The target was the nucleotidyltransferase domain-containing protein from Heliorestis convoluta.

Target sequence: MLPYEKDINKIRSQLIEKFNPIDIILFGSCAKKRVRRGSDIDLCIIISTKNKRETTMEMYLAIESDIDIDFVLFTPDEWLTYKEDLTTFAGLIHRTGVSILDRYSEI

Starting binder sequence: NAESRRRIRRLLRLARKAIPVAYGSDDERQFHRPLSEETRAYYRAEREKGRARLEELRKRARSGSERSIRELEDFIQELASVQ

Structure prediction before any mutation:
Amino acid sequence: MLPYEKDINKIRSQLIEKFNPIDIILFGSCAKKRVRRGSDIDLCIIISTKNKRETTMEMYLAIESDIDIDFVLFTPDEWLTYKEDLTTFAGLIHRTGVSILDRYSEI
Amino acid sequence: NAESRRRIRRLLRLARKAIPVAYGSDDERQFHRPLSEETRAYYRAEREKGRARLEELRKRARSGSERSIRELEDFIQELASVQ
């Protein structure tokens, strides 16, 4: 059973509906399956935007969840530029995270 | 009541996350690119002001009043508007 499975899928559905992101990548404790009480859900969102700060705040306001979420946003150009650079946050997320754009489940 | 306290806790958590988003740089955090000392000092000062304001709002929200909840929501909207 995946950590926070129902909660993450509800968040995923809202993100797709309200923001239409290019990708949603789960990282951090949930991706490592090291979740404890009070753990945040860490999500990296690949999304076309002219203002990442503004879009991040919109997500915090629009996405409803019983579990705290940490959003990290990259534009597609930023993601493509940095995802292979292991000295950057994007590189770490790319190496350790899992895309959940299709669905967060065990098959 | 319990519902109001749950909402207040959620808004306080949101505001704590929003302050560094409003007064921080994607370049420094996300790309490890240094900012000028002037820019870092500006963001540091604004984050400190934001945290102090949030503490005031937290104290007022102890009452659980609708007004205090609205003030907290307004603060979050102000953070969302930072250029």
């Amino acid at each position: 059973m995946l950590p926070y499975e129902k909660d993450i899928n509800k968040i995923r559905s809202q993100l797709i509906e309200k923001f239409n992101p290019i990708d949603i990548i789960l990282f951090g404790s949930c991706a490592k399956k090291r979740v404890r009480r009070g753990s945040d859900i860490d999500l990296c969102i690949i999304i076309s935007t002219k203002n990442k700060r503004e879009t991040t705040m919109e997500m915090y306001l629009a996405i409803e969840s019983d579990i705290d979420i940490d959003f990290v946003l990259f534009t597609p150009d930023e993601w493509l530029t940095y995802k292979e650079d292991l000295t950057t946050f994007a590189g770490l997320i790319h190496r350790t995270g899992v895309s959940i754009l299709d669905r967060y489940s065990e098959i | 009541n319990a519902e109001s306290r749950r909402r207040i806790r959620r808004l306080l958590r949101l505001a704590r996350k929003a302050i560094p988003v409003a007064y921080g740089s994607d370049d420094e955090r996300q790309f490890h690119r240094p900012l000028s000392e002037e820019t870092r000092a500006y963001y540091r000062a604004e984050r400190e002001k934001g945290r102090a304001r949030l503490e005031e709002l937290r104290k007022r929200a102890r009452s659980g009043s609708e007004r205090s909840i609205r003030e907290l929501e307004d603060f979050i909207q102000e953070l969302a508007s930072v250029q």

All structures and binding outcomes here were computed, not measured.

The first candidate carried the binder replacements H32N, I76M and Q77T. Basically, they pushed predicted binding nowhere, so the starting design remained the template, the best design so far. N32 kept the histidine's hydrogen bond to the target's T87 backbone but lost its contact with T88. M76 settled against target L61, which isoleucine had only grazed, and position 77 made no lasting contact either way.

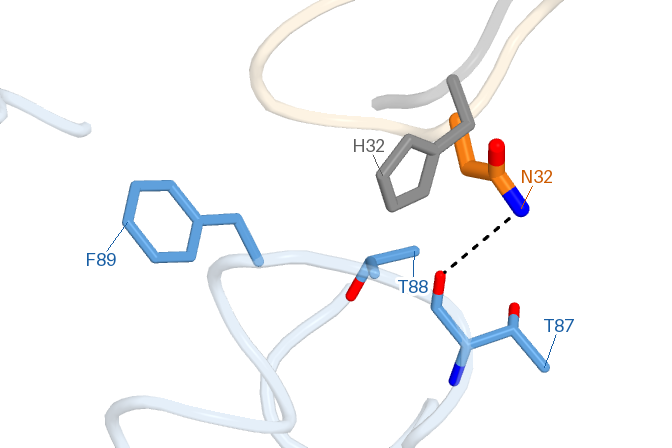
H32N near target T87, T88 and F89, with the old side chain gray, the new one orange and target residues blue. Each close-up shows one of several predicted models, with close polar atoms joined by dashes; the text goes by what most predictions agree on, which may be fewer bonds.

Next came L14M, K17W and V82W. From what the model said, they likely diminished binding greatly, and the binder could not be placed reliably. In its first helix, L14 had rested on target Y60 and L61, while K17 formed salt bridges with target D40 and D70. Tryptophan has no charge to offer those aspartates, a plausible cost, though no replacement was tested alone.

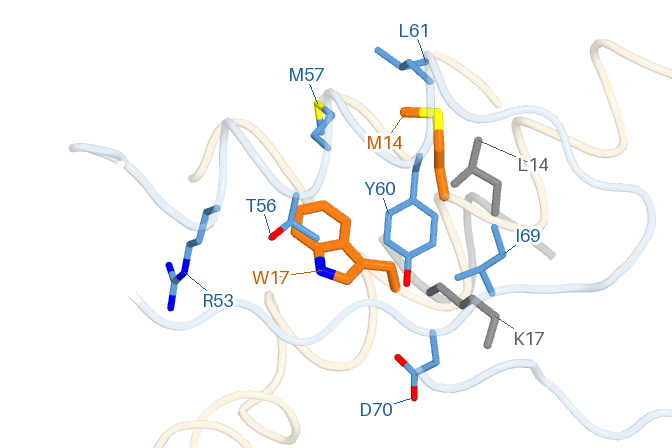
K17W and L14M near target M57, Y60, L61 and D70.

For R10N, L14F and F31M, my guess from the prediction was much weaker binding. No dependable complex emerged. F31, in the binder's second helix, had lain against target F74, E78 and Y82, where a flexible methionine may have been a poor substitute for a flat ring. The candidate also put more bulk at position 14.

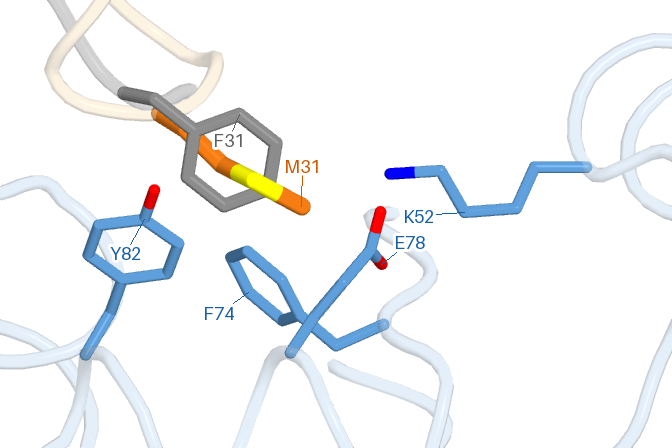
F31M near target F74, E78 and Y82.

Engineered into the template, K17E, A22I and V82G sharply loosened predicted binding and left the binding mode uncertain. Glutamate would put a negative charge where lysine had paired with target D40 and D70, so repulsion was a reasonable suspect. Binder A22 had bonded to target R53 through its backbone, which isoleucine could in principle still do.

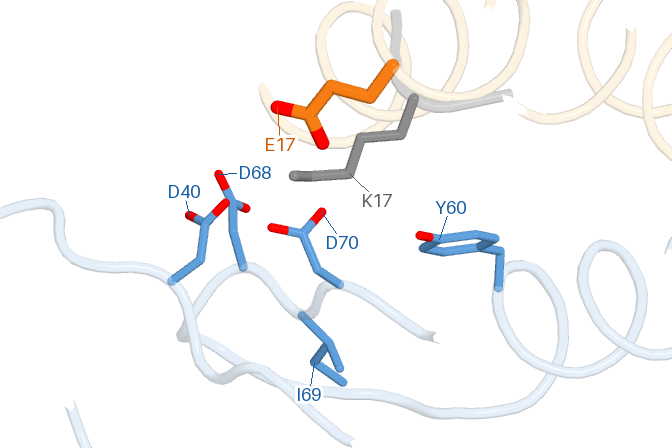
K17E laid onto the template's pose, near target D40, D68 and D70.

The R10W, Q30M, R33H and Q83E variant was a drop, predicted to bind worse. Its placement was unreliable too. Binder Q30 had hydrogen-bonded to target K52, and binder R33 to target Y82. Methionine lacks glutamine's amide and histidine lacks arginine's reach, so both bonds may have suffered.

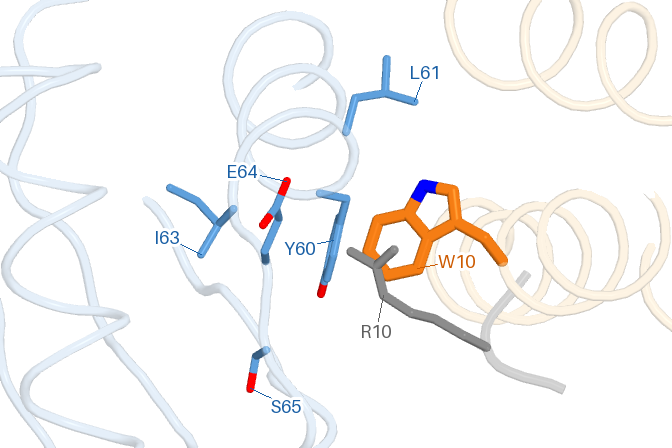
R10W near target L61, I63 and E64.

Another candidate combined R10G, L14Q, F31I and L79R. Basically, these pushed predicted binding far downward, with no trustworthy arrangement to inspect. Glutamine made the contact with target Y60 and L61 more polar, and isoleucine removed the ring beside target F74 and Y82. Glycine could also have destabilized the binder's first helix.

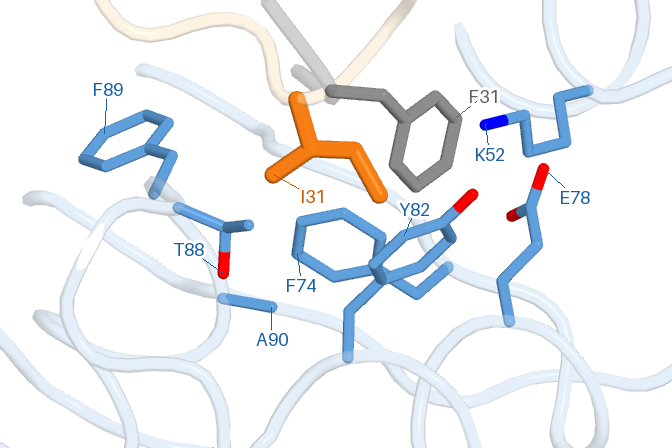
F31I near target F74, E78 and Y82.

Then came R13M, A18L and S36P. From what the model said, they likely enhanced binding greatly, and this candidate became the template. Binder A18 had touched only target M57, whereas leucine reached Y60 as well, plausibly filling out that hydrophobic patch. M13 stayed against target D68 without arginine's salt bridge, which binder R16 picked up. Position 36 had no lasting target contact before or after. Binder V21 and A80 lost packing against target R53 and M57, respectively, but the combination evidently tolerated that.

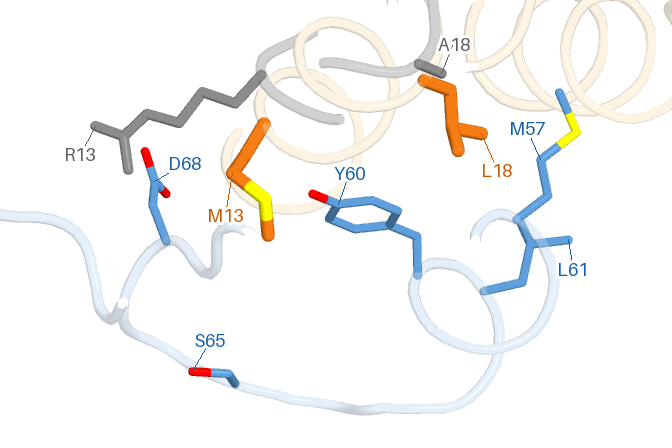
A18L and R13M near target M57, Y60, L61 and D68.

With R16M, K17V, R33M and Q83Y, my guess from the prediction was that binding weakened badly. The model could not settle on a complex. The binder gave up the charges that had paired with target D40, D68 and D70, along with R33's hydrogen bond to target Y82. Hydrophobic side chains probably could not compensate on such a polar surface.

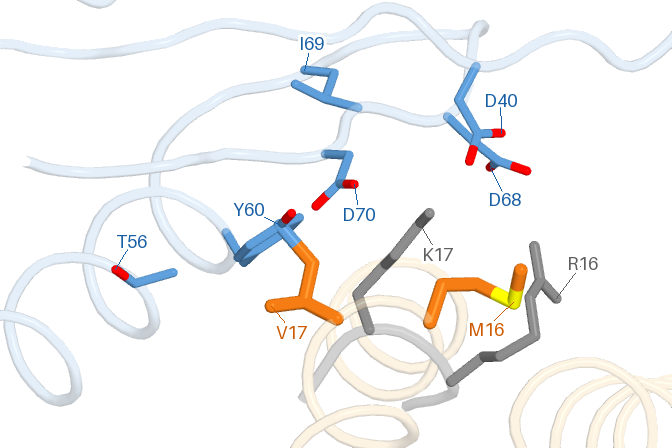
K17V and R16M near target D40, D68 and D70.

Engineered into the template, L14F, I76E, A80I and V82D loosened predicted binding considerably. The binder's position became doubtful. L14 had leaned on target Y60, while the other positions only skimmed target R53, M57 or L61. Crowding or new charge near the hydrophobic patch might have mattered, but those light contacts gave no clear explanation.

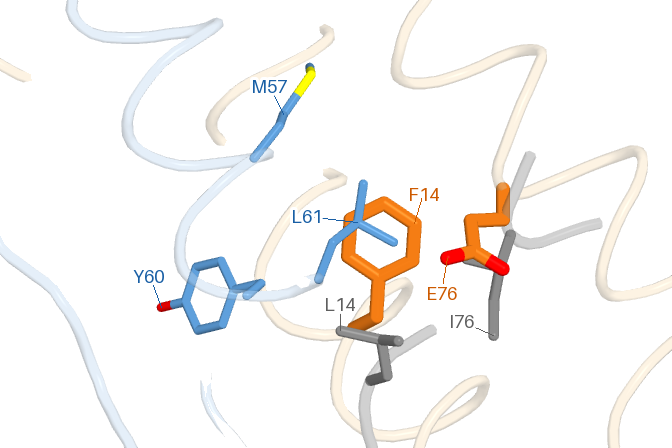
L14F and I76E near target M57, Y60 and L61.

The D26F, I76A and L79S variant was a drop, expected to bind far worse. It gave no credible docking. Phenylalanine removed binder D26's salt bridge to target K52 and added bulk there. I76 and L79 had hardly met the target, so shrinking them may instead have disturbed the packing of the binder's fourth helix.

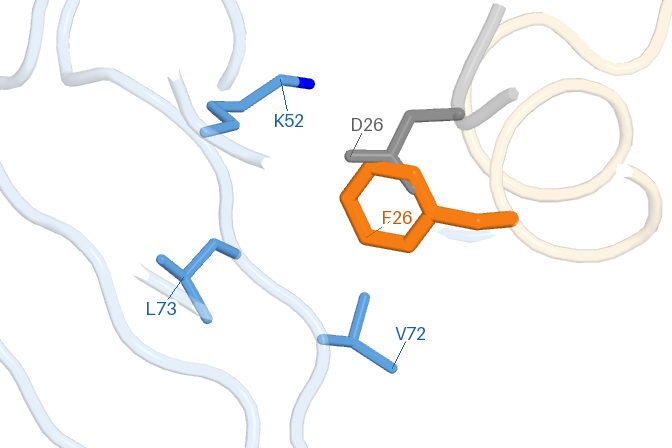
D26F near target K52, V72 and L73.

L14A, L18E and F31Y were tried together. Basically, they pushed modelled binding steeply downward, and the geometry was unresolved. Alanine shortened the side chain facing target Y60, and glutamate put a charge where leucine had covered target M57 and Y60. Tyrosine kept the ring at position 31, but its own effect could not be separated from theirs.

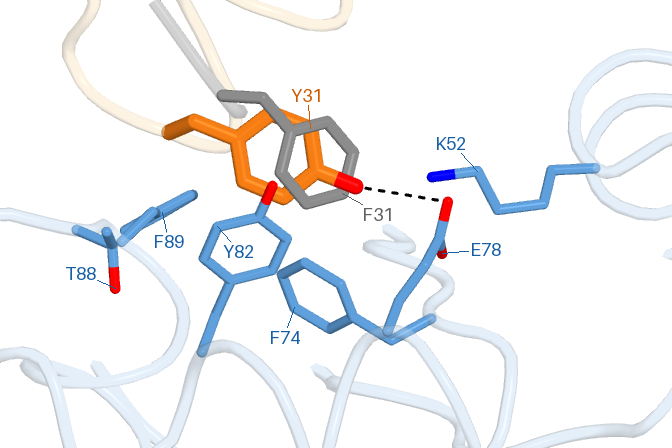
F31Y near target F74, E78 and Y82.

The next set was R10H, D26E, Y43M and A80W. From what the model said, it likely diminished binding a great deal, again without a reliable placement. Methionine could not keep binder Y43's hydrogen bond to target R53, and tryptophan may have been too large beside target M57 and L61. Position 26 kept its negative charge, which was not enough to preserve the prediction.

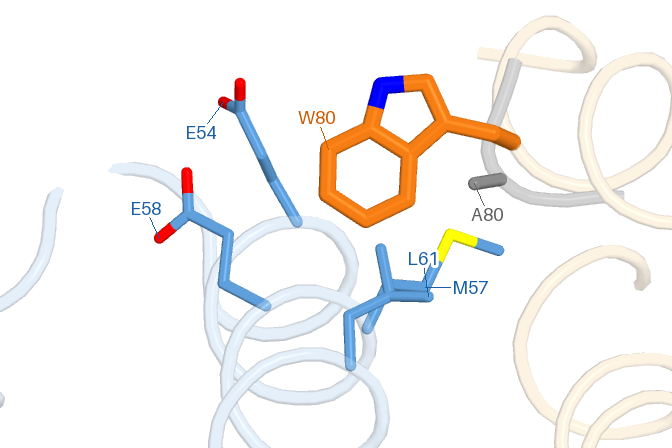
A80W near target E54, M57, E58 and L61.

For L14E, D26L, F31H and Q83R, my guess from the prediction was substantially weaker binding. Binder H31 touched target E78 but lost phenylalanine's contacts with F74 and Y82. E14 traded target Y60 for L61, and L26 lay against target K52 and R53 with no salt bridge. R83 gained a backbone hydrogen bond to target R53, which apparently did not offset the lost aromatic contacts and other changes.

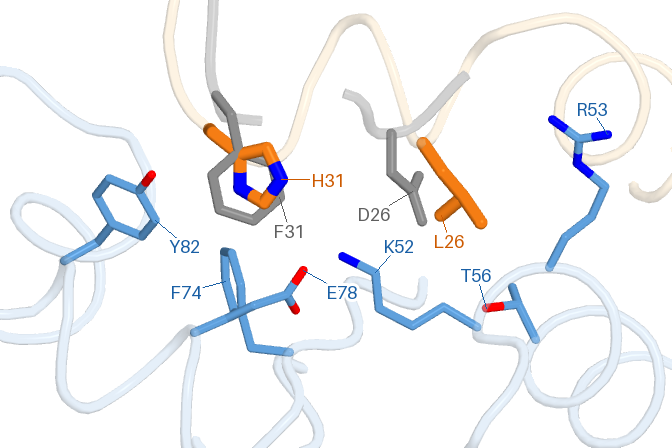
F31H and D26L near target K52, R53, F74, E78 and Y82.

Engineered into the template, V21A, G24K and F31E greatly loosened predicted binding. No convincing complex formed in the model. Alanine offered less surface than valine had to target T56 and M57. The other replacements risked pairing like charges, with binder K24 near target R53 and binder E31 near target E78.

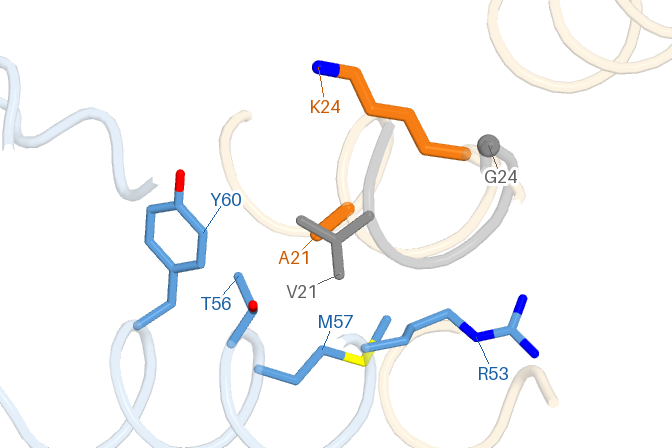
V21A and G24K near target R53, T56, M57 and Y60.

The R10D, F31L, I76A and V82T variant was a drop, computed to bind much worse. Its orientation was uncertain. Leucine kept position 31 hydrophobic but lacked a ring to lay against target F74 and Y82. Aspartate at position 10 also brought a negative charge toward target E64, so either could have contributed.

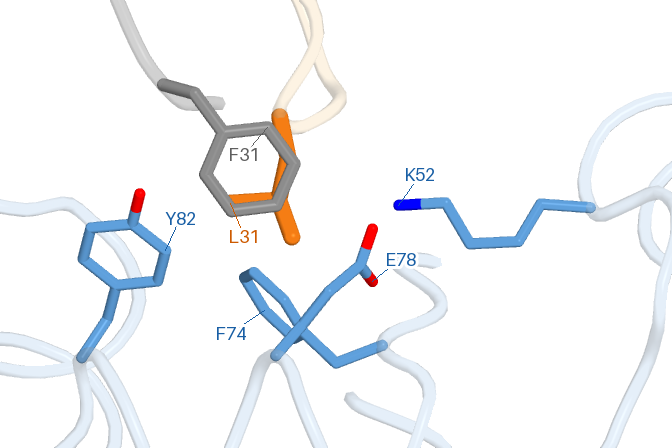
F31L laid onto the template's pose, near target F74, E78 and Y82.

K17R, D26S, H32G and R44E came next. Basically, they pushed predicted binding far upward, and this candidate became the template. R17 kept lysine's salt bridges to target D40 and D70 and its contact with Y60, then added a salt bridge to D68 and a hydrogen bond to the I69 backbone. Arginine's broad guanidinium group can serve several acceptors at once, which made it an attractive explanation, though not an isolated one. Elsewhere, binder R10 paired with target D66 and binder R29 with target D70.

S26 gave up the salt bridge to target K52, so that pairing was evidently dispensable here. Neither G32 nor E44 held a lasting target contact, and binder D27 ended up near the like-charged target E78.

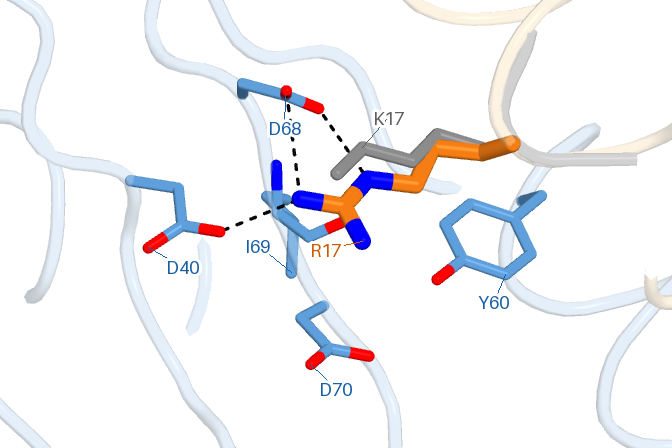
K17R near target D40, Y60, D68, I69 and D70.

A further candidate carried R17H, A80L and V82D. From what the model said, these likely diminished binding severely, and the binder shifted on the target. Shorter and mostly neutral, H17 touched target T56 and Y60 but made none of arginine's salt bridges. Binder L18 came off target M57 and Y60, R10 lost target D66, and D82 lost valine's backbone bond to target R53. L80 gained a backbone bond to that arginine and binder R9 engaged target D66 and D68, apparently without making up the difference.

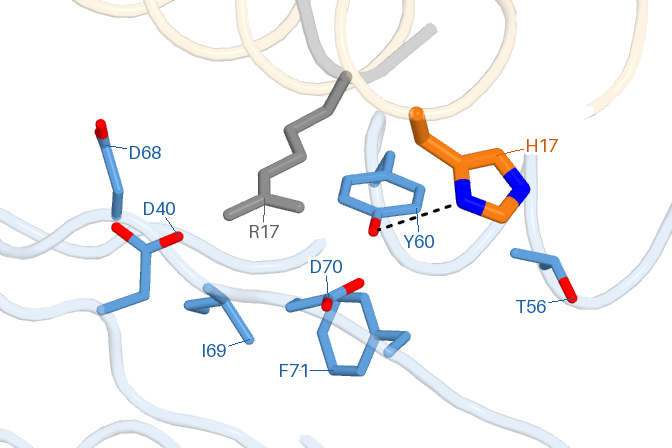
R17H near target D40, Y60, D68 and D70.

With R6Y, A22G, R29G and L79I, my guess from the prediction was that binding weakened heavily. The binder could not be positioned with confidence. R29G removed a salt bridge to target D70. Glycines at 22 and 29 may also have made the first two helices floppier, including the backbone that had bonded to target R53.

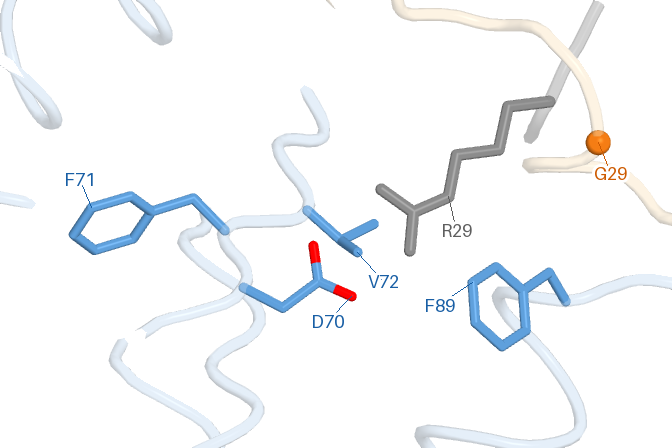
R29G near target D70, F71, V72 and F89.

Engineered into the template, R6E, F31N and A80V loosened predicted binding by a wide margin. Binder N31 kept contact with target F74 and found T88 and the F89 backbone, but lost E78 and Y82. E6 sat near the like-charged target D66, and V80 only brushed target M57, which alanine had rested against. Binder R17 also lost its salt bridge to target D70, and V21 its backbone bond to target R53, suggesting that the disturbance spread across the interface.

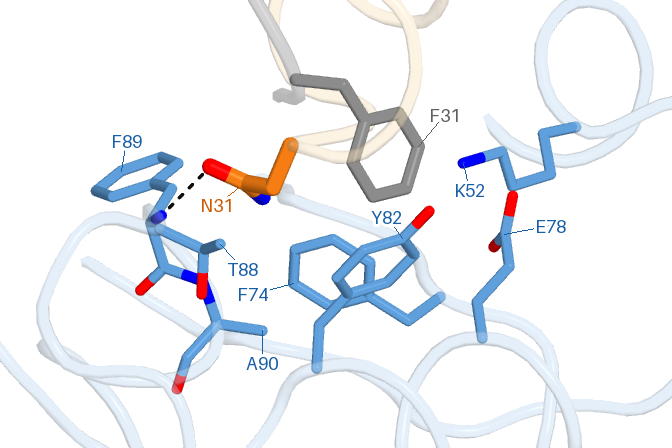
F31N near target F74, E78, Y82, T88 and F89.

The best design overall was the starting binder with R13M, A18L and S36P, followed by K17R, D26S, H32G and R44E. It was predicted to bind far better than the start, with a confidently modelled interface.

Its sequence: NAESRRRIRRLLMLARRLIPVAYGSSDERQFGRPLPEETRAYYEAEREKGRARLEELRKRARSGSERSIRELEDFIQELASVQ

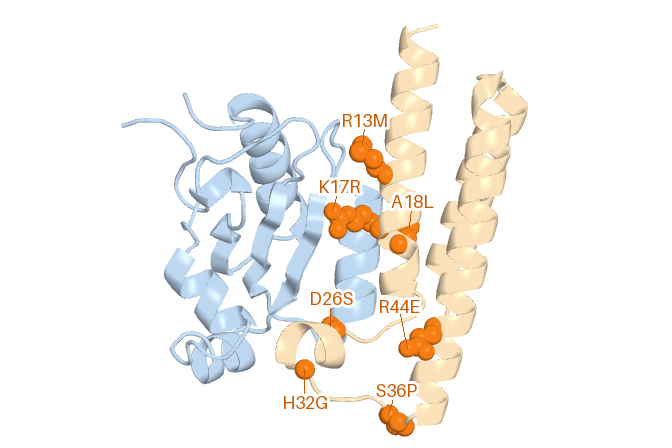
The whole final complex, with the target pale blue, the binder pale orange and side chains that differ from the start as orange spheres.

Because replacements always came in groups, the preferences at single positions remained inferences. The predictions favored positive charge facing the target's acidic D40, D66, D68 and D70, centered on an arginine at binder position 17 and supported by R10 and R29. Alongside it, they favored aliphatic side chains, binder L14, L18 and V21, over the target's T56, M57 and Y60 patch, with M13 along target D66 to D68 and a small A80 against M57.

They also favored phenylalanine at binder position 31, against target F74, E78 and Y82. Every candidate that replaced it was predicted to bind far worse. Nearby, binder Q30 and R33 supplied hydrogen bonds to target K52 and Y82, while the backbones of binder V21, A22 and V82 held target R53. Positions 26 and 32 could be small.

The predictions argued against removing or reversing the charge at binder position 17, adding acids near the target's acidic residues, putting polar groups at 14 or 18, enlarging A80, and giving up either L14 or F31.